Nanobody design against a Campylobacter BspA family protein

This site asks a binder to cover greasy methionines and aromatic rings while also satisfying charged side chains and exposed backbone, all presented on loops. The target is a BspA family leucine-rich repeat surface protein from an unclassified Campylobacter, possibly just one domain of it, and the binder is a nanobody. All structures and binding outcomes here are computed predictions, and none is measured.

Target sequence: MNTWDTGNVHDMSAMFYDCYSLNKKILFDTKNVKTMRNMFVDCRSFNQKLSFNTKNVEDFSGMFSGCKSLNQTFDFDMSSAKK

Starting nanobody: QVQLVESGGGLVQAGGSLRLSCGASGTGFTVHVMGWYRQASGKQRELVASISKGGLTVYADSVKGRFTISRDNAKNTVYLQMNSLKPEDTAVYYCKAVTLRDNRFSSYWGQGTQVTVSS

The two are predicted to dock like this:
């Protein structure tokens, strides 16, 4: 899945909410993102590694809820997480 | 209750253009993400393009450079400009909206509009 210039994006919440068949690499520039709340809810086919810069992300709640096919580990920087 | 109404589908020759519209009606919610999906006969429904209220866009690789998604936040309406259409773009196109109400997201689908591209 190709991306637009995302370097100024602060809010990626629910971006792929209920994207049942999504299973492509997501190559976003996430350096300024503050929330990824519910970003991949019910992405039932999703099983790709993500290389997001999460240093500024404050809300991860529900990010992968319902990702039934997901079998990856993520080493996200959680230092700014409030949720 | 959120209702989505698509329009703009039809029959077009290869190389032609169509513009799809989808309006979300109702009160008491914010439309957070809007997008277009398509389902060709015998295939899974796939994401074509989506756009957040903040302007983040994503496109399927097969349509990048040919399709442009945009939205009018005041009207809760999303548009898909489809240029350089190919027979492979033939599908039912569905509007999707992800709404936020009382700090909860929900998703809604339109009934679909047929796009047929003849060679």
């Amino acid at each position: 899945m190709n991306t637009w210039d995302t370097g100024n994006v602060h809010d990626m919440s629910a971006m792929f909410y209920d994207c049942y068949s999504l299973n492509k690499k997501i190559l976003f520039d996430t350096k300024n993102v503050k929330t990824m709340r519910n970003m991949f809810v019910d992405c039932r086919s999703f099983n790709q590694k993500l290389s997001f810069n999460t240093k500024n992300v404050e809300d991860f709640s529900g990010m992968f809820s319902g990702c039934k096919s997901l079998n990856q580990t993520f080493d996200f920087d959680m230092s700014s997480a409030k949720k | 209750q959120v209702q989505l109404v698509e329009s703009g589908g039809g029959l077009v020759q290869a190389g032609g253009s169509l513009r799809l519209s989808c309006g979300a009606s109702g009160t008491g919610f914010t439309v957070h993400v809007m997008g277009w999906y398509r389902q060709a006969s015998g295939k899974q429904r796939e994401l074509v393009a989506s756009i957040s209220k903040g302007g983040l866009t994503v496109y399927a690789d097969s349509v990048k450079g040919r399709f442009t998604i945009s939205r009018d936040n005041a009207k809760n309406t999303v548009y898909l400009q489809m240029n350089s259409l190919k027979p492979e773009d033939t599908a039912v196109y569905y509007c999707k909206a992800v709404t936020l109400r009382d700090n909860r997201f929900s998703s809604y689908w339109g009934q679909g509009t047929q796009v047929t591209v003849s060679s």

Numbering runs sequentially along each chain, not by an antibody scheme. Each candidate is made from, and compared with, the working design, the best one so far. Edits always refer to the binder.

Candidate 1. T57P+V98I sends predicted binding sharply downward. In the working design, CDR2 residue T57 grazes target W4, and CDR3 residue V98 rests against target Y17. The variant cannot be placed reliably on the target. Proline may strain the backbone or isoleucine may crowd the tyrosine, but the pair does not separate these possibilities.

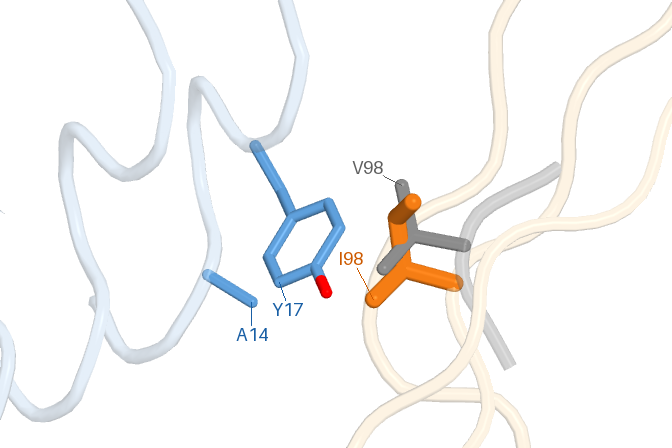
V98I beside target A14 and Y17, with the old side chain gray, the new one orange and target residues blue. Dashes in these pictures mark polar contacts in a single prediction; the discussion ignores those that don't recur across predictions.

Candidate 2. The K96N variant is a much weaker predicted binder than the working design. K96, in CDR3, hydrogen bonds to the backbone of target Y17 and D18, and with asparagine there is no dependable binding position. The likely reason is that a short, neutral amide cannot replace a charged amine reaching out to backbone carbonyls.

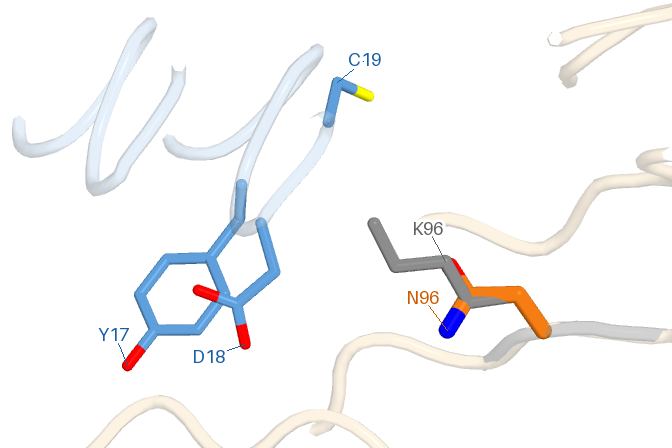
K96N, laid onto the earlier design's pose, near target Y17, D18 and C19.

Candidate 3. With R104Y, modelled affinity is lower. CDR3 residue R104 only brushes target R37, and tyrosine makes no lasting contact. So small a change in contacts does not explain the loss.

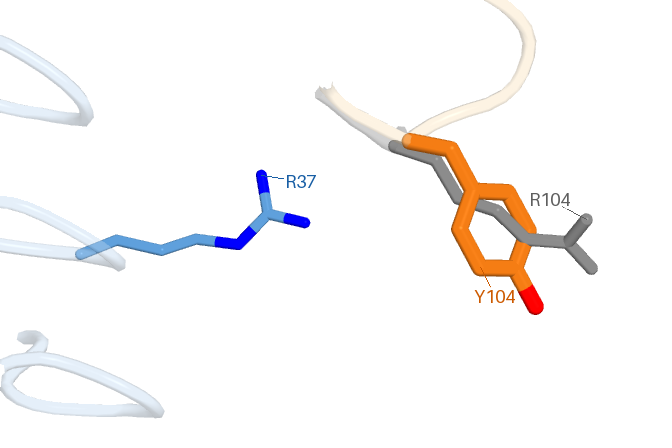
R104Y beside target R37.

Candidate 4. Introduced together, K96R+N103G severely compromise predicted affinity. Binder K96 had bonded to the backbone of target Y17 and D18, and the backbone of N103, in CDR3, to target R37; the complex is now uncertain. Arginine keeps the charge but has a broader tip that may not fit, while glycine may loosen the loop. Either could be responsible.

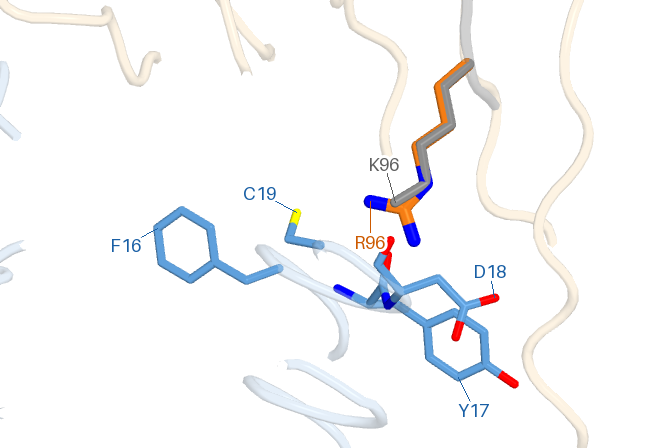
K96R, laid onto the earlier design's pose, near target F16, Y17, D18 and C19.

Candidate 5. The predicted effect of H32M on binding is detrimental. H32, in CDR1, hydrogen bonds to both the side chain and backbone of target S13, whereas methionine merely skims target D11 and S13. This polar spot appears to need a hydrogen-bonding partner that a thioether cannot supply.

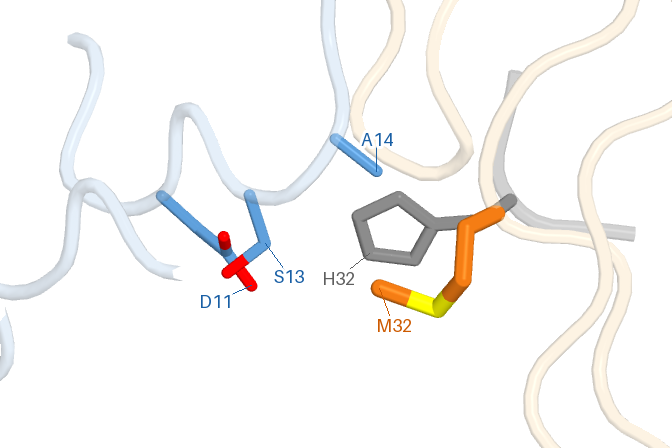
H32M beside target D11, S13 and A14.

Candidate 6. For K96H+N103Y, expected binding moves steeply downward. No reliable arrangement emerges, so neither the lysine's bonds to target Y17 and D18 nor the backbone bond from binder position 103 to target R37 can be confirmed. Histidine is shorter than lysine and mostly neutral, which fits the idea that reach and charge matter, though the tyrosine may contribute too.

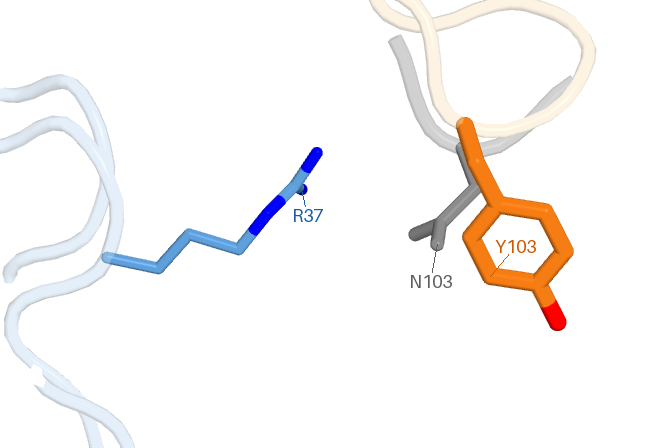
N103Y, laid onto the earlier design's pose, near target R37.

Candidate 7. The L56M variant, set against the working design, is a stronger predicted binder. L56, in CDR2, lies against target T6, V9, M12 and M15. Methionine keeps all four and also reaches target F28, while binder framework residue L47 gains contact with target F16. A longer hydrophobic side chain probably fills this greasy patch more completely. L56M is carried forward.

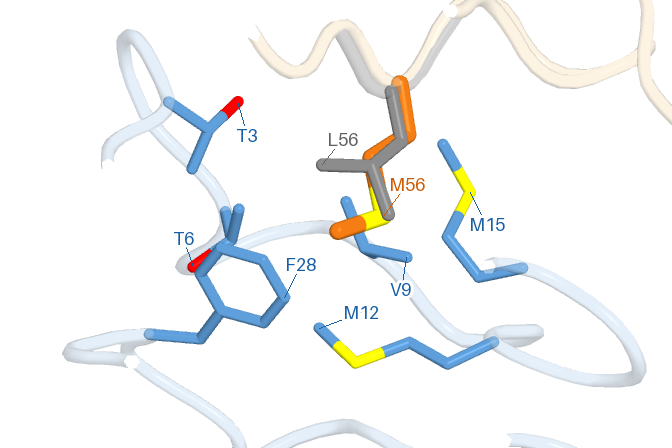
L56M among target T3, T6, V9, M12, M15 and F28.

Candidate 8. As modelled, the affinity of S52L+L100Y is lower than that of the working design. In CDR2, leucine sits firmly against target M15, which S52 only grazed. In CDR3, position 100 stays marginal to target R37, and binder F105 loses its contact with that arginine. The added bulk may disturb neighboring packing, though neither edit is tested alone.

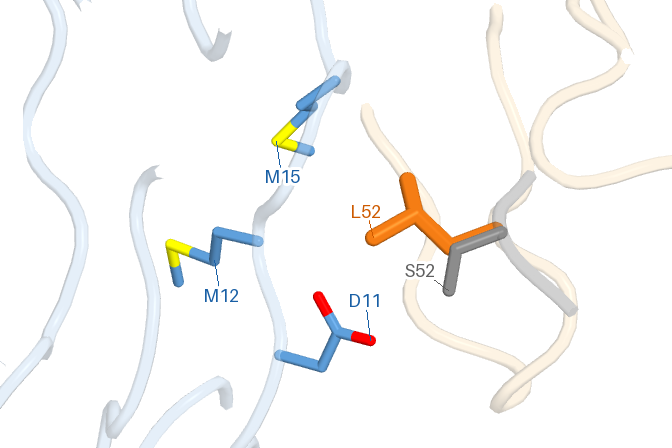
S52L beside target D11, M12 and M15.

Candidate 9. S52G+N103F gives a predicted affinity that is greatly compromised. Binder position 52 still just touches target M15. In the working design, N103 now bonds to target R37 through both backbone and side chain, and phenylalanine retains only the backbone bond. Losing a polar partner plausibly hurts, but these contacts alone hardly account for so large a drop.

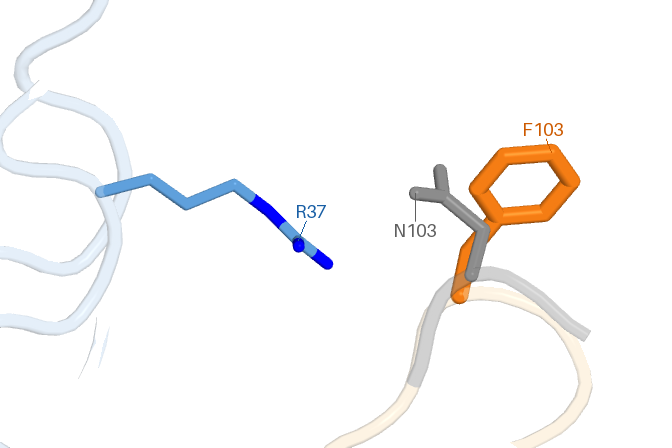
N103F beside target R37.

Candidate 10. The computed effect of Y59I+N103D on binding is favorable. In CDR2, Y59 shares a backbone-to-backbone hydrogen bond with target N2, while isoleucine has only glancing contact with target N2 and W4. D103 keeps the backbone bond to target R37 and turns the side-chain hydrogen bond into a salt bridge. That charge pairing is a plausible source of the gain, although it is not isolated. Both edits join the working design.

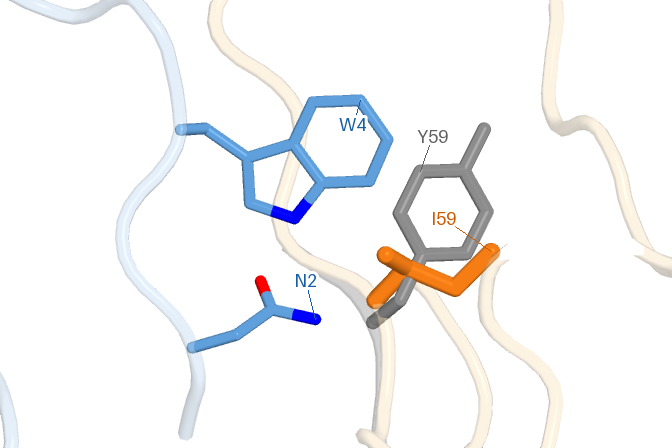
Y59I beside target N2 and W4.

Candidate 11. M56L+F105V+S106R takes predicted binding far downward. Position 56 reverts to leucine in the hydrophobic patch. In CDR3, valine replaces a ring lying across target S13, A14, Y17 and N38, and arginine replaces a serine at the edge of target Y17. The variant finds no trustworthy placement. Because the starting design docks with L56, the CDR3 edits are the likelier cause.

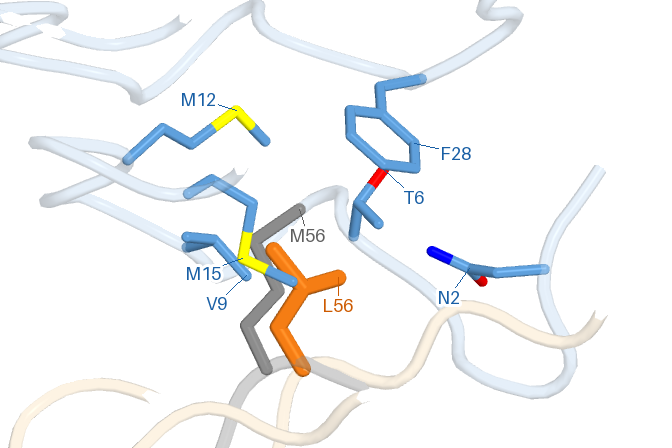
M56L among target N2, T6, V9, M12, M15 and F28.

Candidate 12. V33I+I59L+K96M is expected to be a far weaker binder than the working design. Beforehand, CDR1 residue V33 presses on target M15, I59 brushes target N2 and W4, and K96 bonds to the target backbone; afterwards, the docking is unresolved. Methionine has length but no amine, which agrees with the other losses at position 96, though the accompanying edits could also matter.

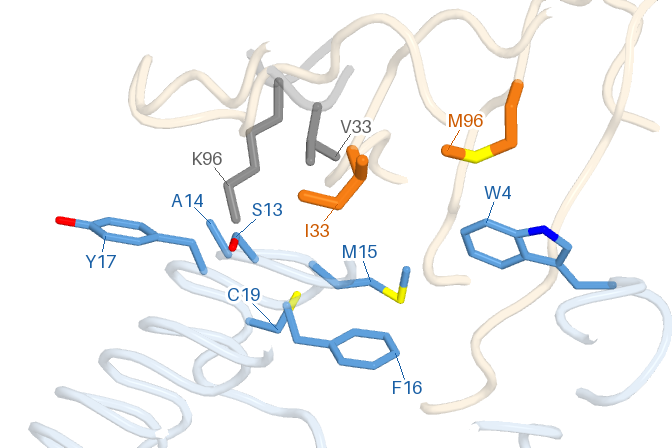
V33I and K96M near target W4, S13, A14, M15, F16, Y17 and C19.

Candidate 13. With V98L, modelled affinity is much lower. Valine's contact with target Y17 gives way to a complex with no settled orientation. This single edit adds just one carbon and shifts the branch point, suggesting a tight space beside the tyrosine. The V98I result in candidate 1 is consistent with that reading.

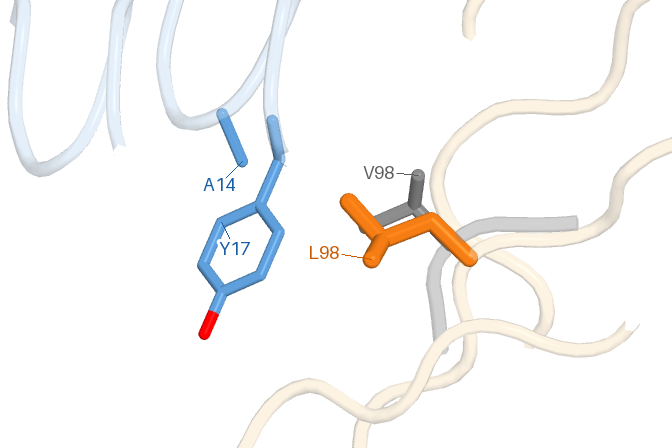
V98L beside target A14 and Y17.

Candidate 14. Introduced into the binder, H32N+R104M+F105N heavily compromises predicted affinity. N32 loses the bonds to target S13, and M104 loses a faint contact with target R37. N105 still meets target Y17 but gives up the backbone bond to it and the rest of the ring's contacts. Binder V33 shifts from target M15 to A14, L100 moves against target S13 and A14, and D103 loses both links to target R37. The interface seems to rearrange, with no single edit identifiable as the cause.

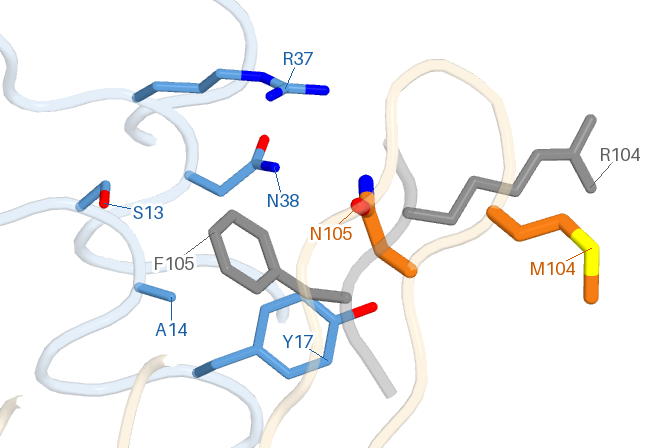
F105N and R104M near target S13, A14, Y17, R37 and N38.

Candidate 15. The predicted effect of K53E+M56W+T57F, all in CDR2, is favorable. Position 53 makes no steady contact before or after. W56 keeps the contacts with target T6, V9, M12, M15 and F28 and adds a hydrogen bond to the backbone of target D11. F57 lightly touches target M15 as well as W4. Binder K96 gains packing against target D18, while V58 loses target M15. An indole suits a greasy patch edged by backbone, although the credit cannot be divided. All three edits are kept.

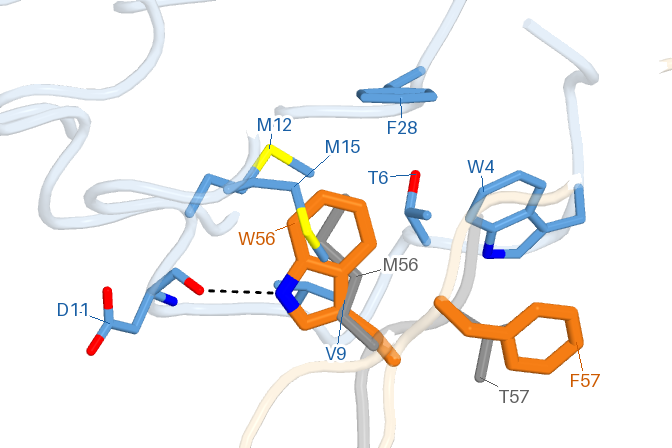
M56W and T57F among target W4, T6, V9, D11, M12, M15 and F28.

Candidate 16. F57I moves expected binding downward. Isoleucine still grazes target W4 but no longer target M15. Binder V58 regains target M15 and framework residue Q44 meets target S21, yet these gains do not compensate. The aromatic ring apparently contributes more than its light contacts suggest.

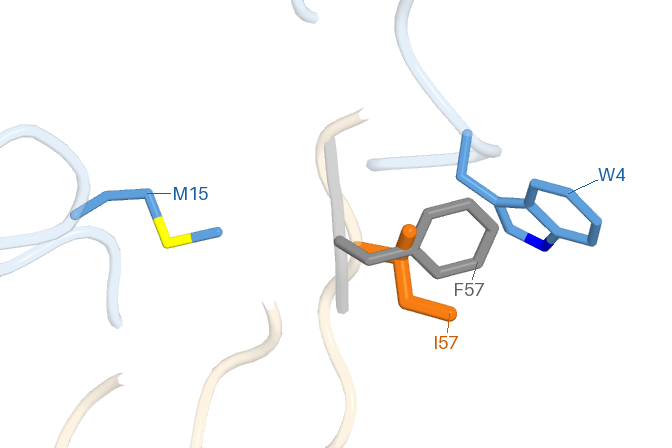
F57I beside target W4 and M15.

Candidate 17. The H32L+F105Q variant is a far weaker predicted binder than the working design. L32 trades the bonds to target S13 for a slight touch on target A14. Q105 keeps the backbone bond to target Y17, lies against target Y17 and N38, and adds a hydrogen bond to N38, but it leaves target S13, A14 and R37. Binder D103 again loses both links to R37. The ring may help organize this end of CDR3, though both candidates showing that loss also change H32.

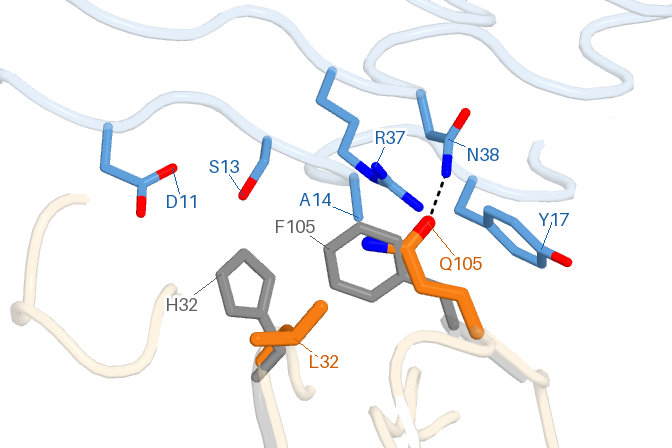
F105Q and H32L near target D11, S13, A14, Y17, R37 and N38.

The best design overall is candidate 15, carrying K53E+L56W+T57F+Y59I+N103D relative to the start. Its predicted binding is far better than the starting nanobody's, and its interface is modelled with confidence.

Final sequence: QVQLVESGGGLVQAGGSLRLSCGASGTGFTVHVMGWYRQASGKQRELVASISEGGWFVIADSVKGRFTISRDNAKNTVYLQMNSLKPEDTAVYYCKAVTLRDDRFSSYWGQGTQVTVSS

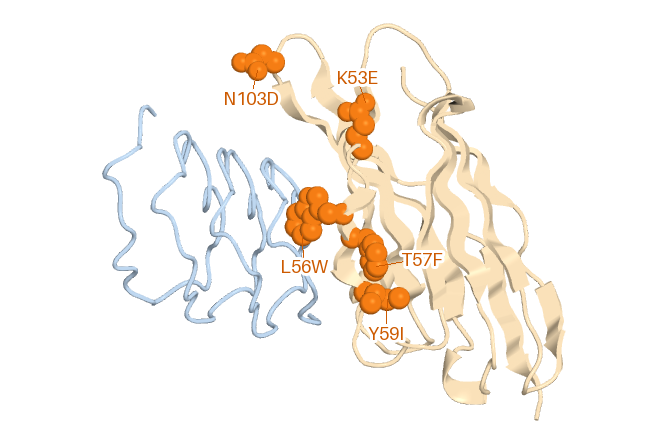
The final complex, with the target pale blue, the binder pale orange and side chains that differ from the start as orange spheres.

The predictions favor a large hydrophobic side chain at binder position 56, covering target T6, V9, M12, M15 and F28, with tryptophan also able to bond to the backbone of target D11. Beside it, phenylalanine is preferred to isoleucine at 57. Binder V33, L47 and V58 extend the nonpolar cover over target M1, M15, F16 and F28.

Around target Y17, the predictions favor keeping binder K96 for the backbone of Y17 and D18, a compact V98 against the tyrosine, and the broad ring of F105. At the polar margins they favor binder H32 for target S13 and an acidic D103 opposite target R37, though the evidence for D103 and F105 comes from combined edits. Binder S107 also bonds to target D18, but is never varied.

The changes to avoid, on these predictions, are replacing K96, enlarging V98, making position 32 nonpolar, removing the ring at 105 and putting tyrosine at 104. Extra hydrophobic bulk appears to pay at the methionine-rich patch, while the polar contacts seem to need a close match of length, shape and charge.